Student: What is the target, and where does the nanobody sit?

Tutor: It is a STAS/SEC14 domain-containing protein from Aquaspirillaceae. The site is a largely hydrophobic surface of helices, loops and a short strand. All structures and effects on binding here are computed by a prediction model, not measured.

Student: The target sequence is: MISIQHRPYGLDVALFGTFTVDDFRAFETAVLAHAGQEGGVNVLLNLTGLLDFTVDMVLEELRFIREHQQDFGRVAIVSPEGWVSLAAHIAGLLSHTNSEYFDTPEDALTWVSGQ

The starting nanobody, numbered sequentially along its chain, is: QVQLVETGGGLVQAGGSLRLSCAASGRTFDSLLMAWFRQAPGTEREFVALIFVYGFTQYADSVKGRFVISRDNDKNMAYLQMNSLKSEDTAIYYCGASKHFRINGPYRPEVYDYWGQGTQVTVSS

Modelled complex:
């Protein structure tokens, strides 16, 4: 499931439960609403409630990120507990983005909104 | 609708190497998380390694630096290169696959949807 809120800094996004292709399409639509904006859209991505995701969603995610890298500004990631095993996956996925990892939503918000 | 067949098991001396192969049937191989598990007599099936469609990998601590998981999406194949083999690596090795990645549980066999029949690896001293 996905929750998306529009904030002055950009998108406030939370993933929880199972993240599916349909959930990704909602995120895709929100990012594309900012297409052409200079500096791209900033995103706070809260993963602390995420339990699993479908592998077919990953294919859509890869295609979208390859085509739209310049549509992202700062990406602040709040990681789920115990996700260290995923760190290389997410780092590889976001390798060409201005992204940072945070333990708390408060620190992520300060960073993503501080510019 | 996915069938998995392991090959490449056998008898090998300690310190040797062996490469396991897992052939997958079906058109959705690139939508599968692929993994290797192993089971020694009297134990539970234990996680060895996993690989995502785009090459993200994870290893059990007991095999890190010795084993390498890989995949060839064009051939619908997954592989496990096992180097510096030890007697404690003796087990039946199973190829598993899932349409889901469980963030807090990808190491548990019950979250995998498809399994092969297994291939025996025996490491002699």
């Amino acid at each position: 499931m996905i929750s998306i809120q529009h904030r002055p800094y950009g998108l406030d996004v939370a993933l929880f439960g199972t993240f599916t292709v349909d959930d990704f399409r909602a995120f895709e639509t929100a990012v594309l609403a900012h297409a052409g904006q200079e500096g791209g859209v900033n995103v706070l991505l809260n993963l602390t409630g995420l339990l699993d995701f479908t592998v077919d969603m990953v294919l859509e995610e890869l295609r979208f990120i390859r085509e739209h890298q310049q549509d992202f500004g700062r990406v602040a990631i709040v990681s789920p507990e115990g996700w260290v095993s995923l760190a290389a996956h997410i780092a590889g996925l976001l390798s060409h983005t201005n992204s940072e990892y945070f333990d708390t939503p408060e620190d992520a918000l300060t960073w993503v909104s501080g510019q | 609708q996915v069938q998995l067949v392991e090959t490449g098991g056998g008898l090998v001396q300690a310190g040797g190497s062996l490469r396991l192969s897992c052939a997958a049937s079906g058109r959705t191989f690139d939508s599968l998380l692929m993994a290797w598990f192993r089971q020694a007599p009297g134990t539970e099936r234990e996680f060895v390694a996993l690989i995502f469609v785009y090459g993200f990998t994870q290893y059990a601590d007991s095999v890190k630096g010795r084993f390498v998981i890989s995949r060839d999406n064009d051939k619908n194949m997954a592989y496990l290169q096992m180097n510096s083999l030890k007697s404690e690596d003796t087990a039946i090795y199973y190829c598993g696959a899932s349409k889901h990645f469980r963030i807090n549980g990808p190491y548990r066999p019950e979250v995998y949807d498809y399994w092969g029949q297994g291939t025996q690896v025996t490491v002699s001293s």

What does the first trial, F52L in CDR2, do?

Tutor: It is predicted to improve binding and becomes the current lead. Binder Phe52 lies against target Phe53 and His89, whereas leucine meets target Val55. The smaller side chain may fit there more easily.

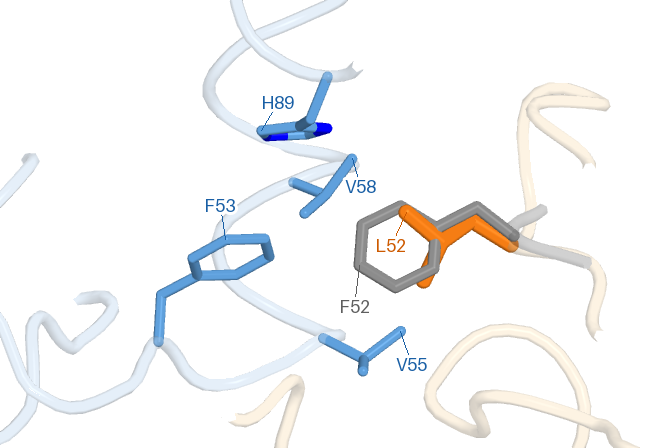
F52L near target Phe53, Val55 and His89, with the old side chain gray, the new one orange and target residues blue. The close-ups each come from a single predicted structure, whose polar contacts are dashed; the text follows the consensus of the predictions, so the two can differ.

Student: What about S31D with L52M?

Tutor: The pair scores level with the current lead, which stays. Methionine reaches target Phe53 and Val58 as well as Val55, but CDR1's Asp31 brings a negative charge beside target Asp56. Those effects might cancel.

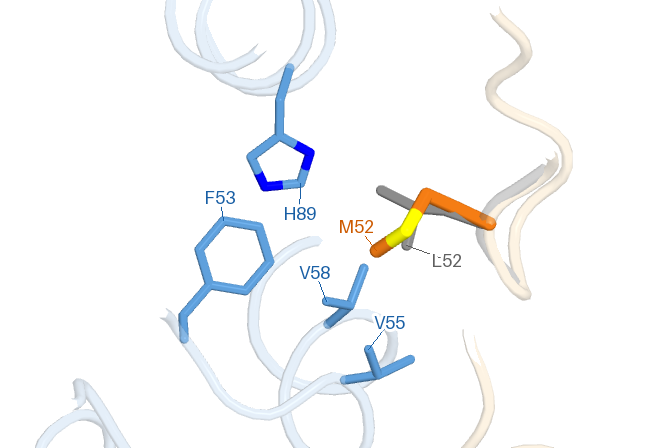
L52M with target Phe53, Val55, Val58 and His89.

Student: And S98A with R102S, in CDR3?

Tutor: That comes out behind in the prediction. Binder position 98 only grazes target Val55 either way. Arg102 lies against target Asp52, an opposite charge that serine hardly reaches, so losing the arginine is the likelier cause.

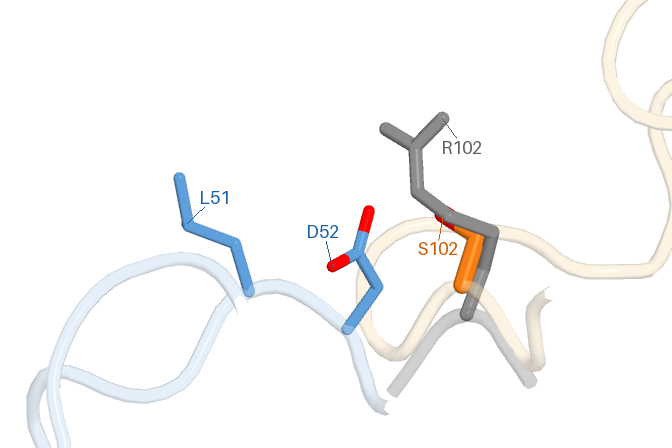
R102S beside target Leu51 and Asp52.

Student: How do S31E and F101G fare?

Tutor: They score far below the current lead, with no reliable placement on the target. Binder Phe101 has both a backbone hydrogen bond and side-chain contact with target Phe53. Glycine removes the ring and may loosen the loop, while glutamate could repel target Asp56. Either might be responsible.

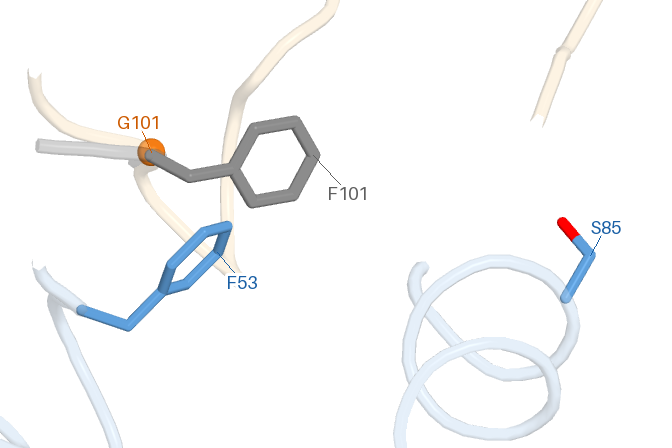
F101G with target Phe53 and Ser85.

Student: What happens with Y54N?

Tutor: Predicted binding is about the same. Like tyrosine, asparagine touches target Val58 and Leu62 and hydrogen-bonds to His89, so the ring seems dispensable.

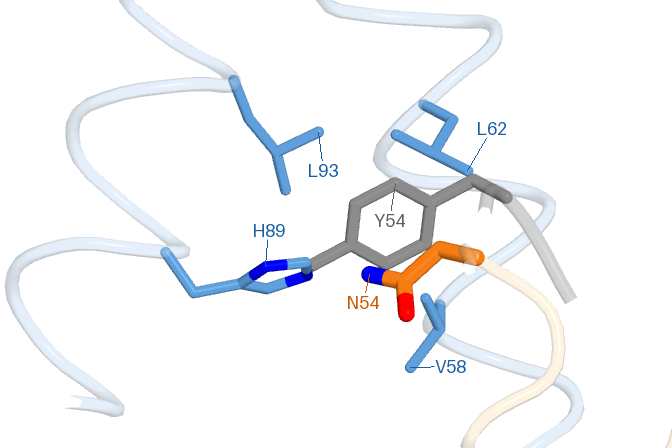
Y54N among target Val58, Leu62, His89 and Leu93.

Student: And K99V?

Tutor: It scores on a par with the current lead, and Lys99 stays. This binder position hydrogen-bonds to target Val55 backbone to backbone, which valine does too.

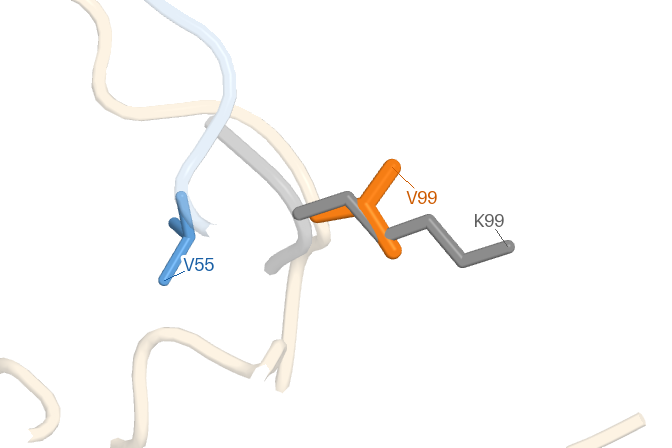
K99V next to target Val55.

Student: What of D30Y with P106K?

Tutor: That design is less likely to bind, by the model. Tyrosine rests on target Leu59, which aspartate only brushes, and position 106 has no lasting contact either way. However, binder Ile103 shifts toward target Gly82 and loses Leu50 and Phe53, which may explain the drop.

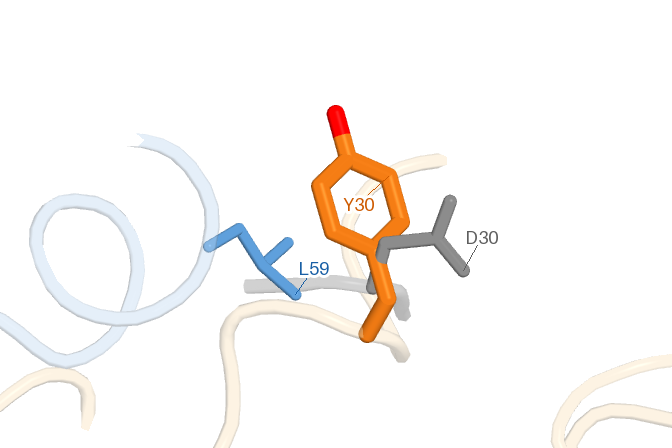
D30Y beside target Leu59.

Student: What does L32I do in CDR1?

Tutor: It is predicted to impair binding severely, and the model cannot settle on a pose. Binder Leu32 only skims target Val55, so contacts don't explain this.

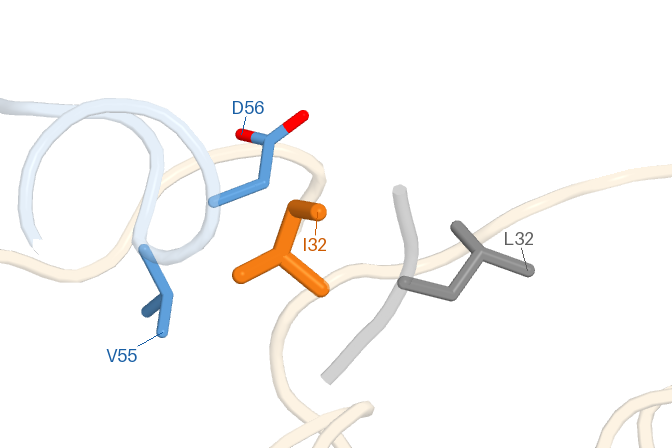
L32I near target Val55 and Asp56.

Student: How about L52K with F101Y?

Tutor: They come out far behind in the prediction, without a dependable pose. Lysine would put a charge by target Val55, and tyrosine a hydroxyl near target Phe53. Either could suit these nonpolar surroundings poorly.

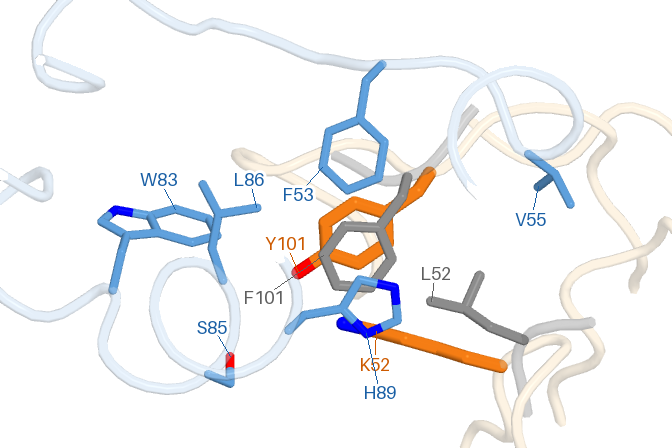
F101Y and L52K with target Phe53, Val55, Trp83 and Leu86.

Student: And L32V with F101L?

Tutor: This pair scores far below the current lead, and its placement is uncertain. Leucine removes the ring that meets target Phe53, but since L32I fails alone, the similarly branched valine could be enough.

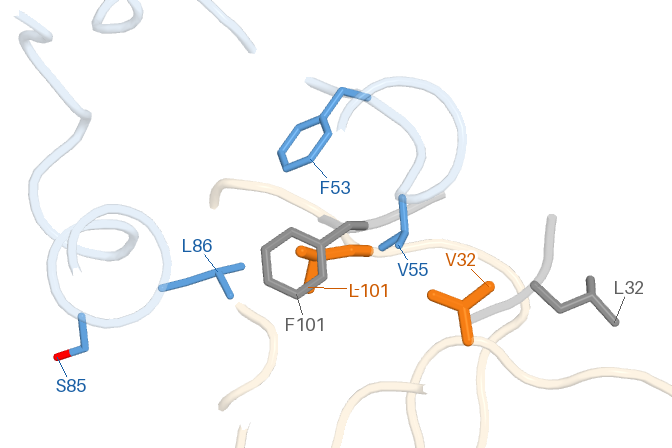
F101L and L32V with target Phe53, Val55, Ser85 and Leu86.

Student: What comes of I103L with P106T?

Tutor: They are predicted to impair binding. Binder Ile103 nestles among target Leu50, Leu51, Asp52, Phe53, Trp83 and Leu86. Leucine keeps the backbone hydrogen bond to Leu51 but lies against only Gly82 and Trp83, and binder His100 loses its hydrogen bond to target Asp52. Position 106 stays clear of the target, so a poorer fit at 103 seems likelier.

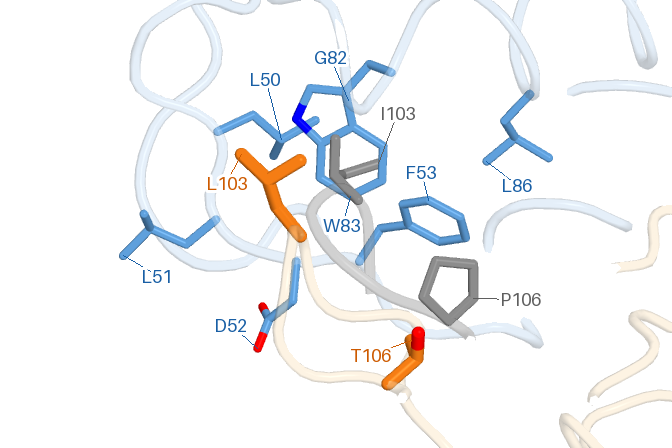
I103L and P106T with target Leu50, Leu51, Phe53, Trp83 and Leu86.

Student: And L32I with F56L?

Tutor: The design is much less likely to bind, by the model, and has no trustworthy pose. Binder Phe56 normally contacts target Ala88 and His89, but L32I already does this alone, so F56L cannot be judged.

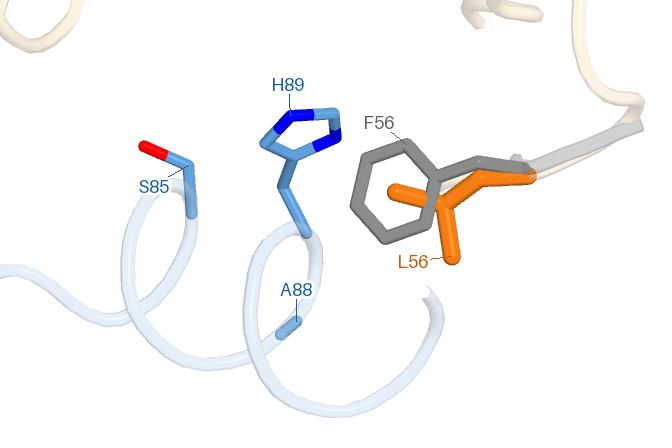
F56L, laid onto the earlier design's pose, near target Ser85, Ala88 and His89.

Student: What about L52Y with Y54L?

Tutor: They score far below the current lead, with no convincing placement. Tyrosine may crowd target Val55, and leucine's side chain cannot hydrogen-bond to target His89. The two effects can't be separated.

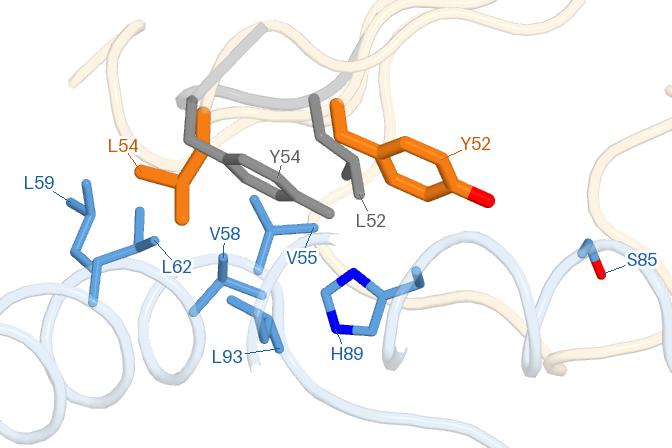
Y54L and L52Y, laid onto the earlier design's pose, with target Val55, Val58, Leu62 and His89.

Student: How does L32M fare?

Tutor: It comes out far behind in the prediction, though methionine grazes target Val55 just as leucine does. With unbranched and branched replacements both faring badly, binder Leu32 may hold CDR1 in shape.

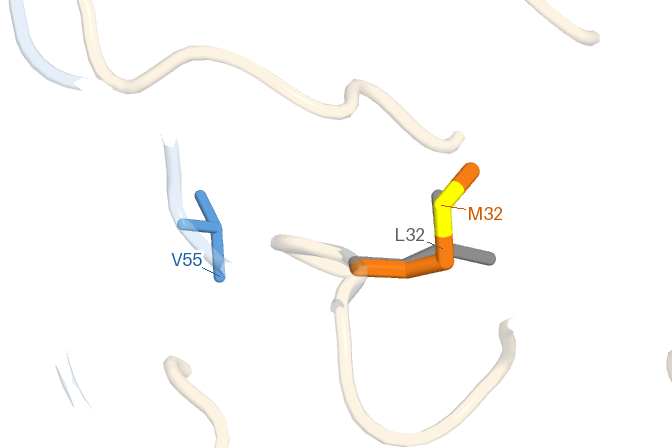
L32M beside target Val55.

Student: What do V53P and Y54S do?

Tutor: Together they are predicted to improve binding, and join Leu52 in the current lead. Proline adds target Val55 and Val58 to valine's contact with Leu59, which binder Asp30 now meets too. Serine gives up tyrosine's close contacts and its hydrogen bond to target His89. Proline may brace CDR2 against the helix, but neither mutation is tested alone.

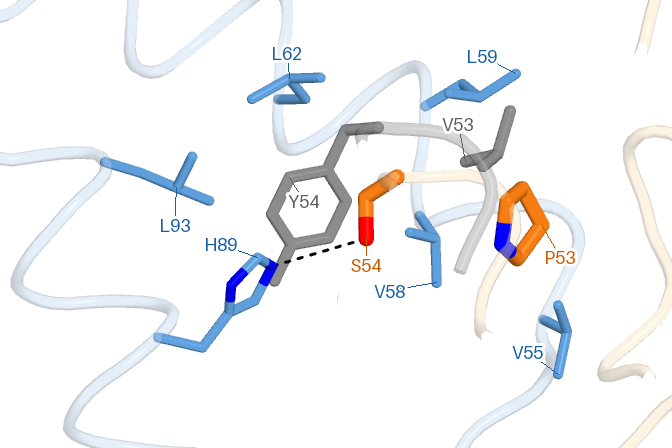
Y54S and V53P with target Val55, Val58, Leu59, Leu62 and His89.

Student: And L33F with F56W?

Tutor: That design is much less likely to bind, by the model. Phe33 presses more closely on target Val55, while binder Leu52 loses it. Trp56 keeps target His89 but loses Ser85, and binder His100's hydrogen bond to target Asp52 disappears. The added bulk may displace neighbours.

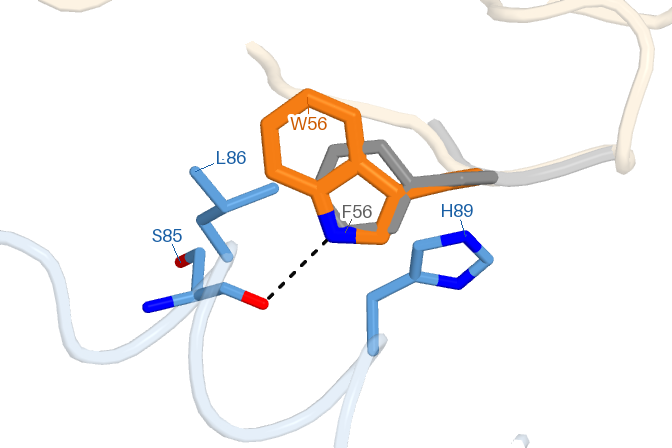
F56W near target Ser85, Leu86 and His89.

Student: What about D30E?

Tutor: The prediction is essentially unchanged, so Asp30 stays. Both acidic side chains lie against target Leu59.

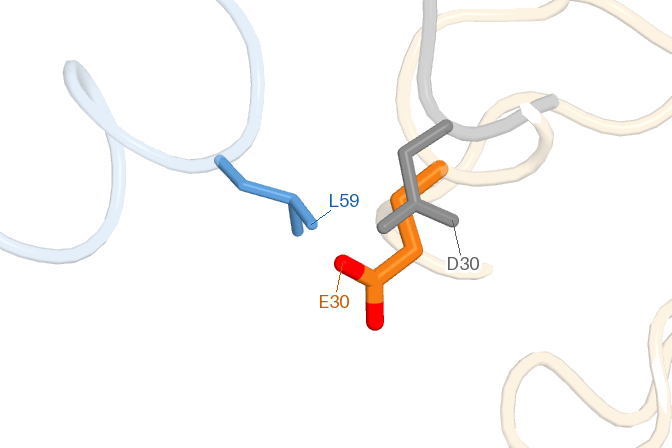
D30E beside target Leu59.

Student: And I103M with G105R?

Tutor: The pair scores far above the current lead and replaces it. Methionine keeps isoleucine's hydrophobic contacts and backbone bond to target Leu51, adding contact with Pro80 and a backbone hydrogen bond to Trp83. Binder Leu52, Ser54 and Phe56 gain target Phe53, Leu62 and Trp83 respectively, though binder Pro53 loses target Leu59. Flexible methionine may fill the pocket better. Position 105 has no stable contact either way, but arginine could help indirectly.

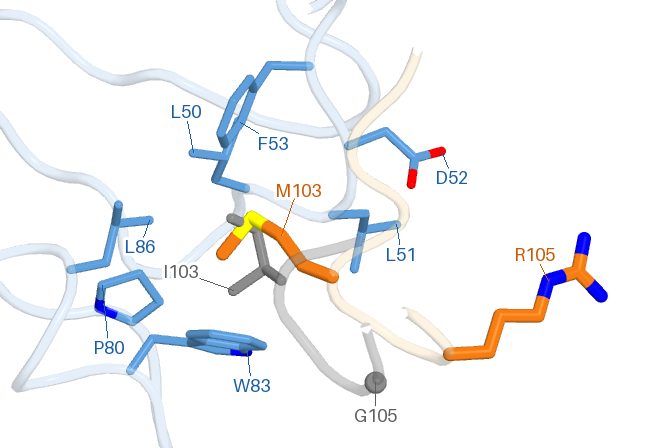
I103M and G105R with target Leu50, Leu51, Phe53, Pro80, Trp83 and Leu86.

Student: Which design is best overall?

Tutor: That one, carrying F52L, V53P, Y54S, I103M and G105R. It scores far above the start, with a confidently predicted interface.

Its sequence is: QVQLVETGGGLVQAGGSLRLSCAASGRTFDSLLMAWFRQAPGTEREFVALILPSGFTQYADSVKGRFVISRDNDKNMAYLQMNSLKSEDTAIYYCGASKHFRMNRPYRPEVYDYWGQGTQVTVSS

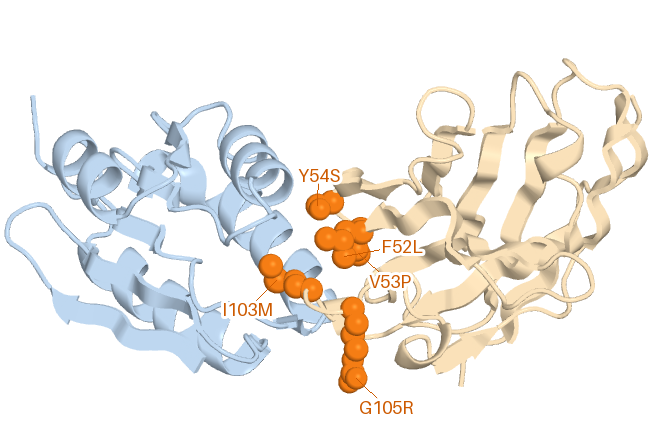
The final complex, with the target pale blue, the binder pale orange and side chains that differ from the start as orange spheres.

Student: So what does this target want from a binder?

Tutor: The predictions favor a CDR3 whose backbone at 99, 101 and 103 pairs with target Val55, Phe53 and Leu51. The side chain at 99 can vary. The best design has an aromatic Phe101 against target Phe53, a positive Arg102 forming a salt bridge with target Asp52, and a flexible, hydrophobic Met103, accompanied by Arg105, in the pocket by target Leu50, Pro80, Trp83 and Leu86.

In CDR2, they favor a medium aliphatic residue at 52 and proline at 53, both against target Val55. A polar residue suits 54, where serine hydrogen-bonds to target His89 in the final design, and Phe56 spans target Trp83, Ser85, Leu86 and His89.

Above all, they disfavor replacing binder Leu32, despite its faint contact. On the weaker evidence of paired mutations, they also argue against replacing Phe101 or Arg102, leucine at 103, lysine or tyrosine at 52, and extra bulk at 33 and 56.